The target is a Ser-Thr-rich glycosyl-phosphatidyl-inositol-anchored membrane family-domain-containing protein from Agaricales, or possibly one domain of it: MKFFATLLASSFTVATVAAQFGSALVINTPARLVEGQSALLTWSGGVAPYELSVQAGNAPGKTLEDLGKQDGTSFTWQVDIAAGTSVEFEVVDSAGSVAQSAAVTIQ

The starting binder is a 121-residue nanobody: DVQLQESGGGSVQAGGSLTLSCTASGLGDNYTSTGWYRQAPGKERELIATIRRDGYTRYKDSVQGRFIITRDNTGDNTKSTVTLQMNRLKPEDTAVYYCNTVGRDTTDQTWGQGTRVTVSS

Structure prediction before any mutation:
Amino acid sequence: MKFFATLLASSFTVATVAAQFGSALVINTPARLVEGQSALLTWSGGVAPYELSVQAGNAPGKTLEDLGKQDGTSFTWQVDIAAGTSVEFEVVDSAGSVAQSAAVTIQ
Amino acid sequence: DVQLQESGGGSVQAGGSLTLSCTASGLGDNYTSTGWYRQAPGKERELIATIRRDGYTRYKDSVQGRFIITRDNTGDNTKSTVTLQMNRLKPEDTAVYYCNTVGRDTTDQTWGQGTRVTVSS
């Protein structure tokens, strides 16, 4: 008789904890941006307060517009960057975590 | 309810100046920015200047250096006056000018009747 009930509890705890800490701060990608309209920007996780900015979509670290300090997890942006510009949104929490959206071209 | 009133439009010769005002009442704590827009006959409405609650300003390239947006913070927190100083006006600045305010958690916009600016050559 082979007794292979050897590793009963090996698979549950570690991955859950690592996943929780590794994905805490997330900023959502807006489906559509139109110059002259408003866009609701939302994010979750991390440690408030946050710093929110608009970055060039193909040049990480190139800030196009600083949206400033945010105490909450949403901001309505009046889209004042010209149509044809590729942008992505960056949020930085107070613990130094950084999240970025995918790039969106302003229409 | 937010109530908006644009004023200060009129006729001016090219090279002249006009000052527009946007008086808003009924603003709540979620107010985040005011934008000035214009619409020329047969054209789409375009955003030309913004001012955020924190004082940052941004301009469309066609008006950068000629137009100045400012906000007066006097009075109670439910009211504001945002001013657009328009200098070195050109015939292509002829349009109806509108202002609009934006709140933190909504993209709803309500438009007023606007104020007409005519620039003659």
């Amino acid at each position: 008789m082979k007794f292979f009930a050897t590793l009963l509890a090996s698979s549950f705890t570690v991955a859950t904890v690592a996943a929780q800490f590794g994905s805490a701060l997330v900023i959502n990608t807006p489906a559509r941006l139109v110059e002259g309209q408003s866009a609701l920007l939302t994010w979750s996780g991390g440690v408030a307060p946050y710093e929110l900015s608009v970055q060039a979509g193909n040049a990480p670290g190139k800030t196009l517009e600083d949206l400033g300090k945010q105490d909450g997890t949403s901001f309505t942006w009046q889209v004042d960057i010209a149509a044809g510009t590729s942008v992505e949104f960056e949020v930085v929490d107070s613990a130094g975590s950084v999240a970025q959206s995918a790039a969106v071209t302003i229409q | 309810d937010v109530q908006l009133q644009e004023s200060g439009g009129g006729s001016v010769q090219a090279g002249g100046s006009l000052t527009l005002s946007c008086t808003a009442s009924g603003l709540g704590d979620n107010y985040t920015s005011t934008g000035w827009y214009r619409q020329a006959p047969g054209k789409e409405r375009e955003l030309i200047a913004t001012i955020r609650r924190d004082g940052y300003t941004r301009y469309k390239d066609s008006v950068q250096g000629r137009f100045i947006i400012t906000r007066d913070n006097t009075g109670d927190n439910t009211k504001s006056t945002v001013t657009l100083q328009m200098n070195r006006l050109k015939p292509e600045d002829t349009a109806v000018y509108y202002c609009n305010t934006v709140g933190r958690d909504t993209t709803d916009q309500t438009w007023g009747q606007g104020t007409r600016v005519t620039v003659s050559s």

The site lies mostly on the target's strands, spanning Glu35 to Leu40, Leu64 to Gly68 and Ser74 to Ile81. The nanobody meets it with all three CDRs and some framework. Numbering is sequential along each chain, with no antibody scheme. Every structure and outcome here is predicted, and none is measured. Each variant carries one or two swaps in the incumbent, the best binder so far.

We begin with Gly35→Ala + Arg58→Ile. Gly35 only grazes target Gln78, whereas Arg58, in CDR2, hydrogen-bonds to the backbone of target Leu64 and Asp80, pairs with Glu65 and lies against Asp80 and Ile81. The predicted outcome for binding is a steep decline, with no reliable placement of the nanobody. Isoleucine cannot make arginine's polar contacts, but either swap could be responsible.

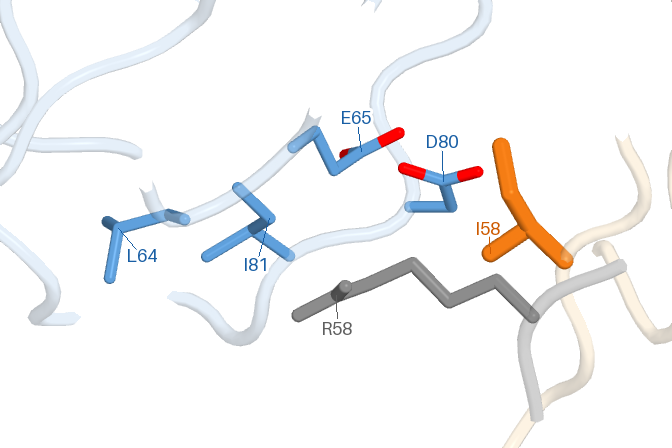
Arg58→Ile near target Leu64, Glu65, Asp80 and Ile81, with the old side chain gray, the new one orange and target residues blue. The close-ups each come from a single predicted structure, whose polar contacts are dashed; a bond that most other predictions lack is treated as absent in the text.

In Ser33→Gln + Val102→Trp, the CDR1 serine starts out hydrogen-bonded to target Gln78, and the CDR3 valine rests on target Thr76 and Gln78. The pair greatly reduces predicted affinity, and no dependable complex emerges. Two larger side chains may crowd the same stretch of strand, though their effects cannot be separated.

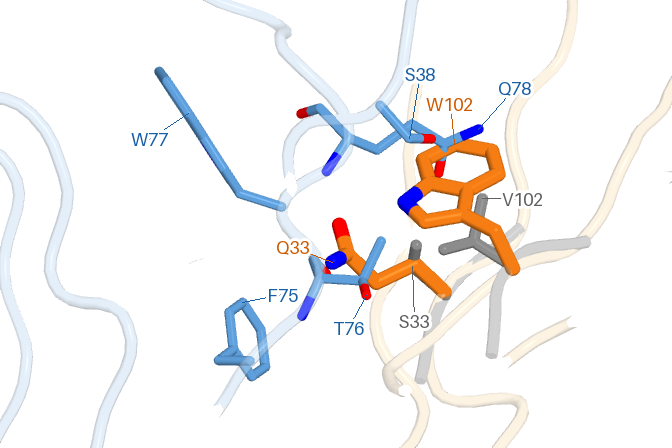
Ser33→Gln + Val102→Trp overlaid on the incumbent's pose, with target Ser38 and Phe75 to Gln78.

Arg104→Lys + Thr107→Ser alters CDR3, where Arg104 hydrogen-bonds to target Gln70 and, through its backbone, to Thr76, while Thr107 covers target Ser38, Ala39 and Leu40. Against the incumbent, this lowers computed affinity. Lys104 keeps a backbone bond to target Thr76 but misses Gln70, and Ser107 finds no lasting contact. Binder Gly103 loses its bond too, and new contacts from binder Asn100 and Thr106 do not compensate. The missing guanidinium, the missing methyl or both may account for the loss.

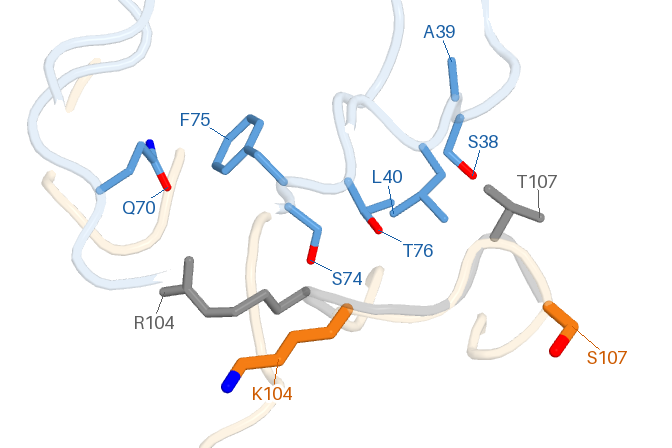
Arg104→Lys + Thr107→Ser with target Ser38 to Leu40, Gln70 and Ser74 to Thr76.

Thr32→Asn + Gly103→Leu replaces a CDR1 threonine that leans on target Phe75 and a CDR3 glycine whose backbone bonds to target Thr76. The predicted result is an improvement in binding, and this becomes the incumbent. Asn32 keeps the Phe75 contact and adds a hydrogen bond to the target backbone at Thr76. Leu103 hardly reaches that residue, and binder Arg104 loses its backbone-to-backbone bond there. The amide's new bond is a plausible source of the gain, but neither swap is tested alone.

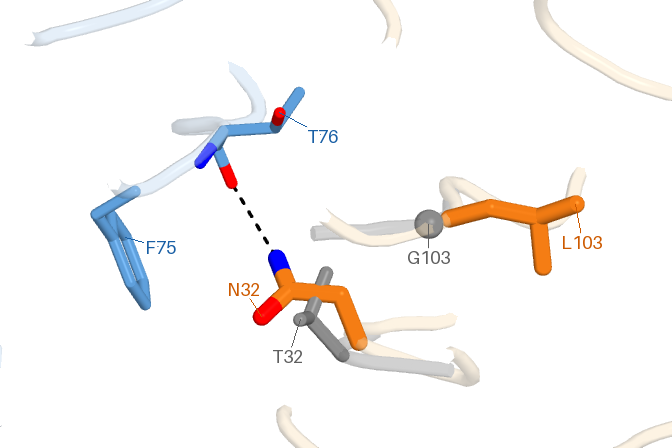
Thr32→Asn + Gly103→Leu beside target Phe75 and Thr76.

Next comes Thr34→Asp + Arg58→Lys. Thr34, in CDR1, is marginal to target Gln78, and Arg58 still holds the target backbone at Leu64 and Asp80. The swaps are roughly neutral for predicted affinity, so the incumbent stays. Lys58 lies against target Asp80 and Ile81 without the backbone bonds, and binder Asn32 slips off target Phe75. A long, positive side chain may be enough beside this acidic patch, unless Asp34 is masking a cost.

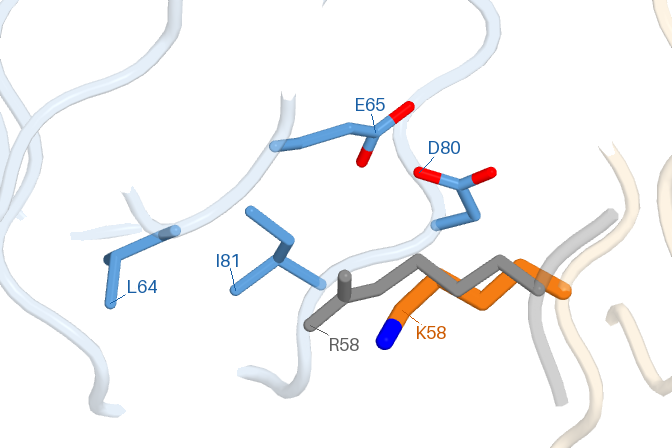
Arg58→Lys among target Leu64, Glu65, Asp80 and Ile81.

Asn100→Val changes a CDR3 residue that just brushes target Gln78. Relative to the incumbent, modelled affinity falls. Val100 has no persistent partner, and although binder Arg58 and Gln109 pick up contacts, packing on target Phe75 and Ile81 is lost. A polar group probably suits the neighborhood of target Gln78 better here than a branched hydrocarbon.

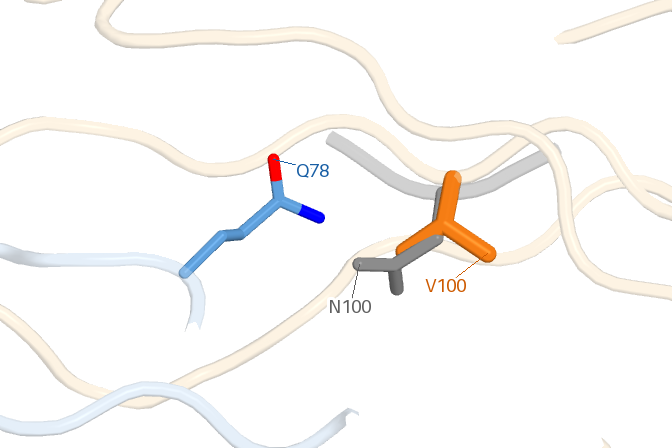
Asn100→Val beside target Gln78.

Asn32→Leu + Arg52→Met removes the amide bonded to target Thr76, along with a CDR2 arginine that forms a salt bridge with target Glu65, bonds to the Asp66 backbone and rests on Leu67. The computed outcome is much poorer binding, with no convincing docked arrangement. Neither new side chain can donate a hydrogen bond or supply a charge, which likely matters, although the share of each is unknown.

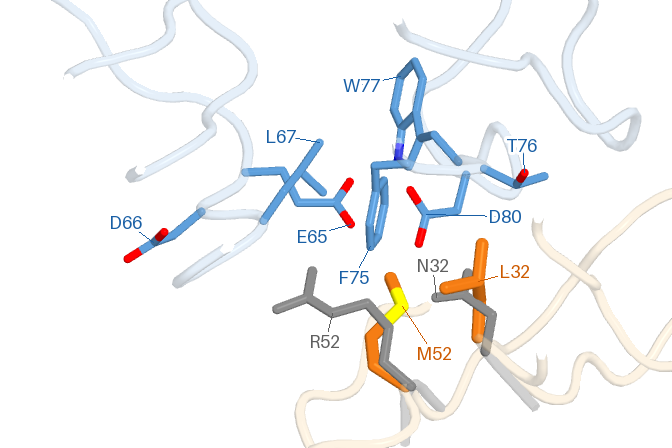
Asn32→Leu + Arg52→Met overlaid on the incumbent's pose, with target Glu65 to Leu67, Phe75 to Trp77 and Asp80.

Arg58→Tyr, on its own, replaces the arginine that reaches target Leu64, Asp80 and Ile81. The swap sharply reduces predicted affinity. Tyr58 touches only target Asp80, and binder Thr50 stops packing against that residue. Since the lysine variant also lacks the backbone bonds yet holds level, the likelier problem is the lost charge or the rigid ring.

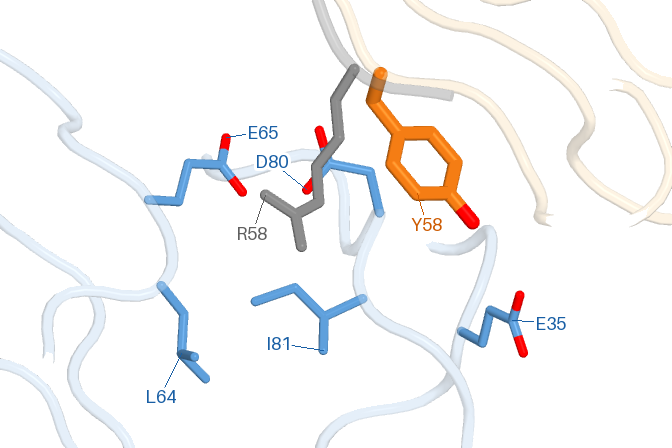
Arg58→Tyr with target Glu35, Leu64, Glu65, Asp80 and Ile81.

Gly35→Ser adds a side chain to a CDR1 position that scarcely meets target Gln78. Compared with the incumbent, expected affinity drops a long way, and the nanobody has no well-defined position on the target. Direct contacts do not explain this. There may be room only for glycine, which would also fit the earlier variant containing Ala35.

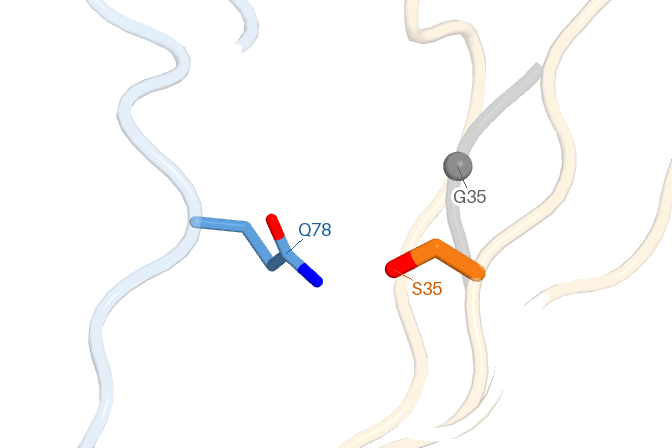
Gly35→Ser next to target Gln78.

In Thr34→Pro + Tyr56→Glu, the threonine is at the fringe of target Gln78, and the CDR2 tyrosine lies against target Glu65. The prediction is a severe decline in binding, without a trustworthy complex to inspect. Glutamate would put like charges together, and proline could distort the binder backbone. Either might suffice.

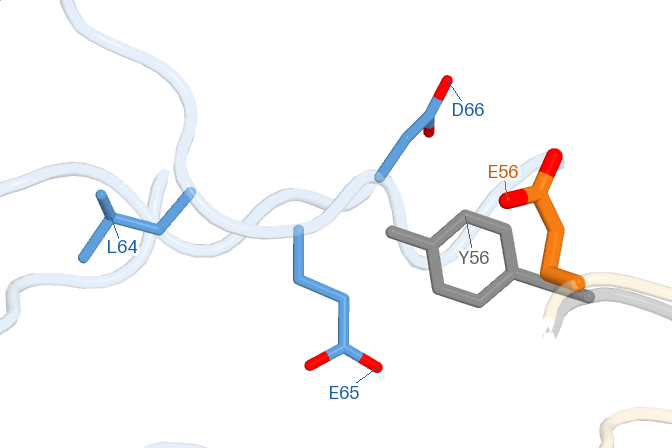
Tyr56→Glu overlaid on the incumbent's pose, with target Leu64, Glu65 and Asp66.

Thr107→Asn changes only the CDR3 residue sitting over target Ser38, Ala39 and Leu40. This greatly weakens modelled affinity, and no clear binding mode remains. The patch seems to prefer threonine's compact, methyl-bearing shape to a longer polar amide, consistent with serine's failure to hold contact there earlier.

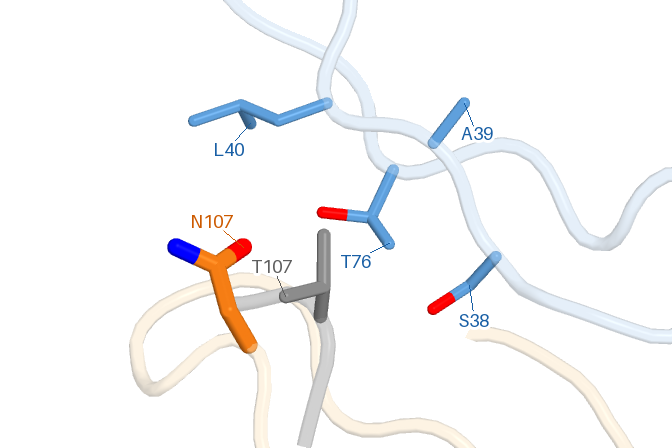
Thr107→Asn overlaid on the incumbent's pose, with target Ser38, Ala39, Leu40 and Thr76.

Ser33→Asn exchanges the hydroxyl of the serine bonded to target Gln78 for an amide. Predicted affinity ends up far below the incumbent's. Asn33 makes only glancing contact with Gln78, and binder Arg52 loses its salt bridge to target Glu65, while contacts shift around binder Arg58 and Gln109. The amide apparently has unsuitable geometry for serine's bond and offers little in its place.

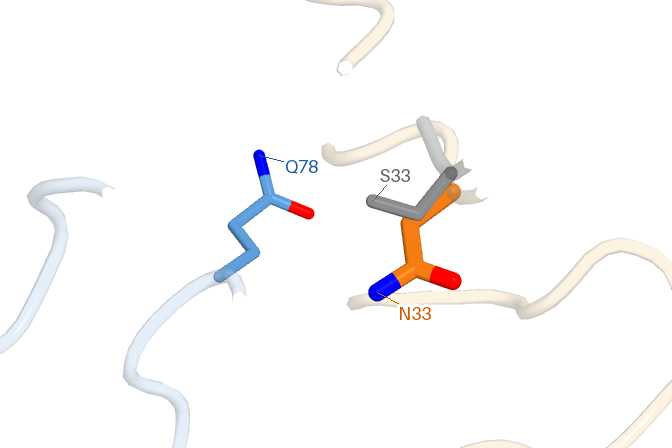
Ser33→Asn beside target Gln78.

Val102→Asp + Thr107→Ser alters the CDR3 residues that rest on target Thr76 and Gln78 and on target Ser38 to Leu40, respectively. The expected outcome for binding is a large decline, and the complex cannot be placed with any certainty. Burying a carboxylate in valine's place is probably costly, but Ser107 also appears in an earlier losing variant, so the blame may be shared.

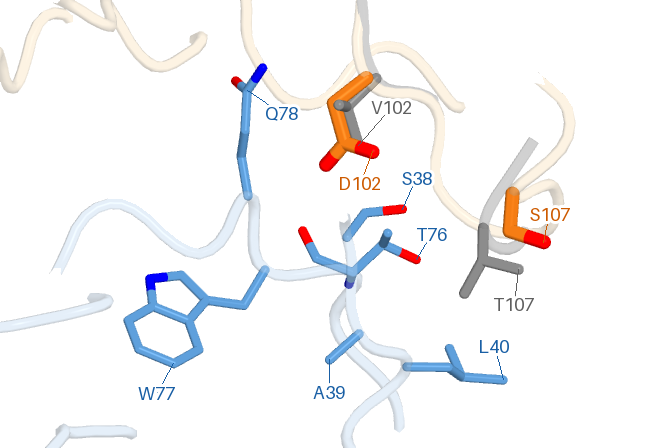
Val102→Asp + Thr107→Ser overlaid on the incumbent's pose, with target Ser38 to Leu40 and Thr76 to Gln78.

Gln109→Met lies late in CDR3, where the glutamine only skims target Gly36 and Ser38. The swap enhances predicted affinity and is carried forward. Met109 settles against target Gln37 and Gln78. A flexible nonpolar chain of similar length can presumably lie along those glutamines without the cost of stripping water from an amide of its own.

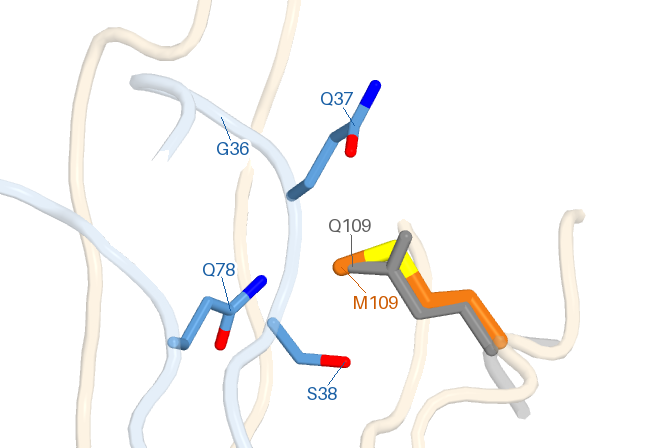
Gln109→Met with target Gly36, Gln37, Ser38 and Gln78.

Ser33→Tyr puts an aromatic ring in place of the serine that hydrogen-bonds to target Gln78. Computed affinity stays near that of the new incumbent, and the swap is not kept. Tyr33 gives up the bond but spreads over target Phe75, Trp77 and Gln78, and binder Arg58 gains a salt bridge to target Asp80. Packing seems to repay the lost bond, so size alone is unlikely to explain the Asn33 and Gln33 results.

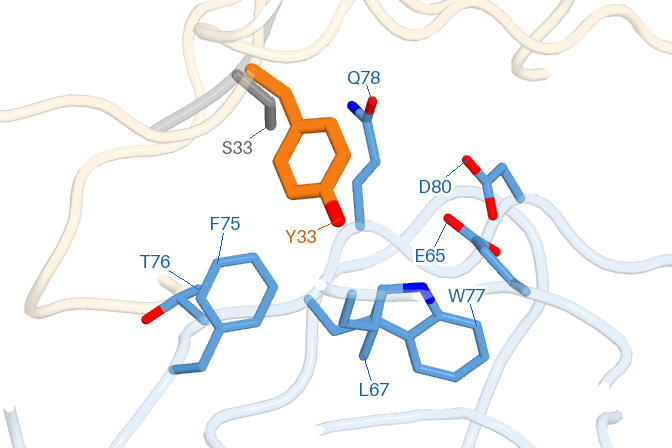
Ser33→Tyr with target Glu65, Leu67, Phe75 to Gln78 and Asp80.

Met109→Leu replaces the methionine lying on target Gln37 and Gln78 with another hydrophobic residue. Binding is predicted to decline. Leu109 merely brushes target Gly36 and Gln37, although binder Thr107 gains packing on target Ser38 and Leu40. This suggests that the position needs methionine's unbranched reach as well as its nonpolar character.

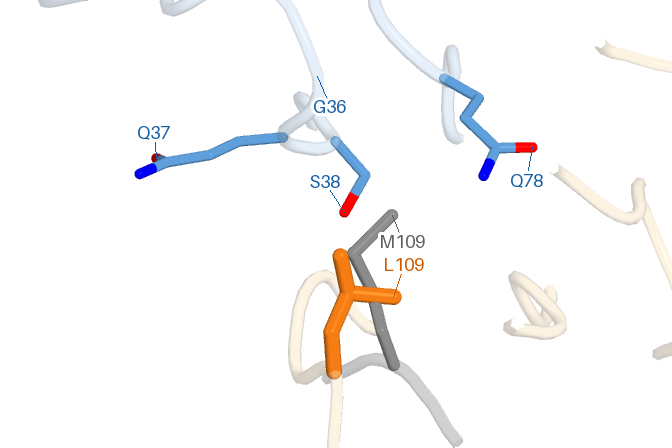
Met109→Leu with target Gly36, Gln37, Ser38 and Gln78.

Thr50→Asn changes a CDR2 residue that fits against target Gln78 and Asp80 and hydrogen-bonds to the latter. The swap cuts modelled affinity heavily, leaving no credible bound structure. Threonine offers a hydroxyl and a methyl close to the backbone, and asparagine probably cannot reproduce both the bond and the fit.

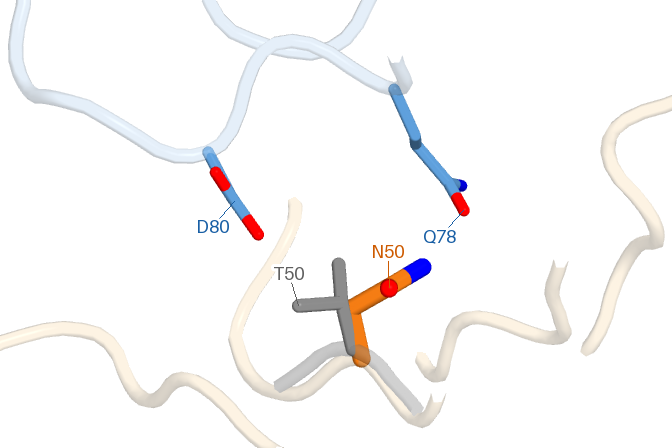
Thr50→Asn overlaid on the incumbent's pose, with target Gln78 and Asp80.

Thr34→Ser trims a methyl from a CDR1 residue with minimal contact to target Gln78. Set against the incumbent, it raises predicted affinity and is kept. Ser34 is just as peripheral, but binder Asn32 gains packing on target Thr76, and binder Thr107 and Met109 on target Ser38, while binder Val102 leaves both. The effect looks indirect, perhaps a small resettling of the loops that the aspartate and proline variants do not offer.

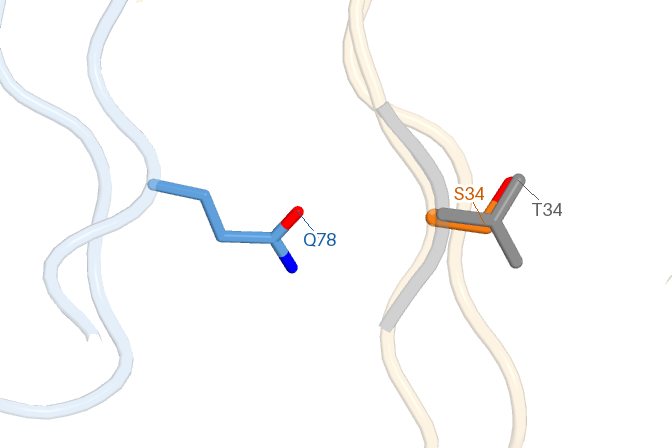
Thr34→Ser beside target Gln78.

The best design overall carries Thr32→Asn + Thr34→Ser + Gly103→Leu + Gln109→Met. It has a confidently modelled interface and is predicted to bind far better than the starting nanobody.

Its sequence is: DVQLQESGGGSVQAGGSLTLSCTASGLGDNYNSSGWYRQAPGKERELIATIRRDGYTRYKDSVQGRFIITRDNTGDNTKSTVTLQMNRLKPEDTAVYYCNTVLRDTTDMTWGQGTRVTVSS

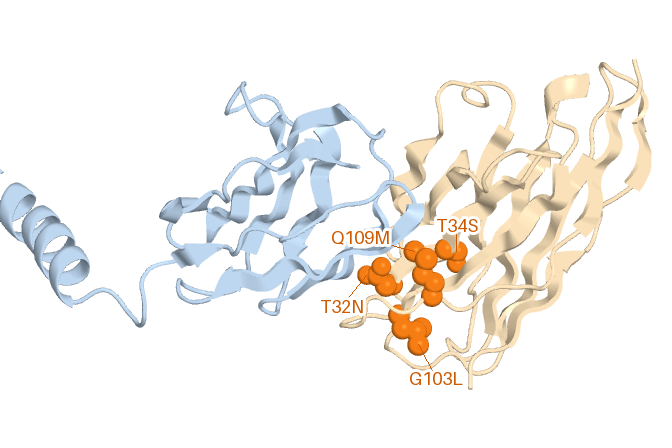
The whole final complex, with the target pale blue, the binder pale orange and the side chains that differ from the start as orange spheres.

The predictions favor a binder that surrounds target Gln78 with well-placed hydrogen bonds and close packing. In the final model, binder Ser33, Tyr37 and Asn100 supply the bonds, and Thr50, Val102 and Met109 the packing. Binder position 33 accepts serine or a tyrosine that trades the bond for surface contact, and position 109 does best with long, flexible methionine.

Along the target's acidic Glu65 and Asp80, the models favor positive side chains, with arginine at binder position 52 and arginine or perhaps lysine at 58, supported by Thr50 and Tyr56. Framework Lys60 pairs with target Glu35, though it is never varied, and neither are binder Tyr37 and Leu47. Target Ser38 to Leu40 is best served by threonine at binder position 107. Binder Asn32 bonds to the backbone of target Thr76, with its benefit seen only alongside Leu103, and the small Ser34 and Gly35 are preferred despite hardly touching the target.

The single swaps in the binder argue against asparagine at 33, 50 or 107, serine at 35, tyrosine at 58, valine at 100 and leucine at 109. Less certainly, the paired swaps warn against proline at 34, acids at 56 or 102, tryptophan at 102, serine at 107, and nonpolar replacements for the hydrogen-bond donors at 32, 52 and 58.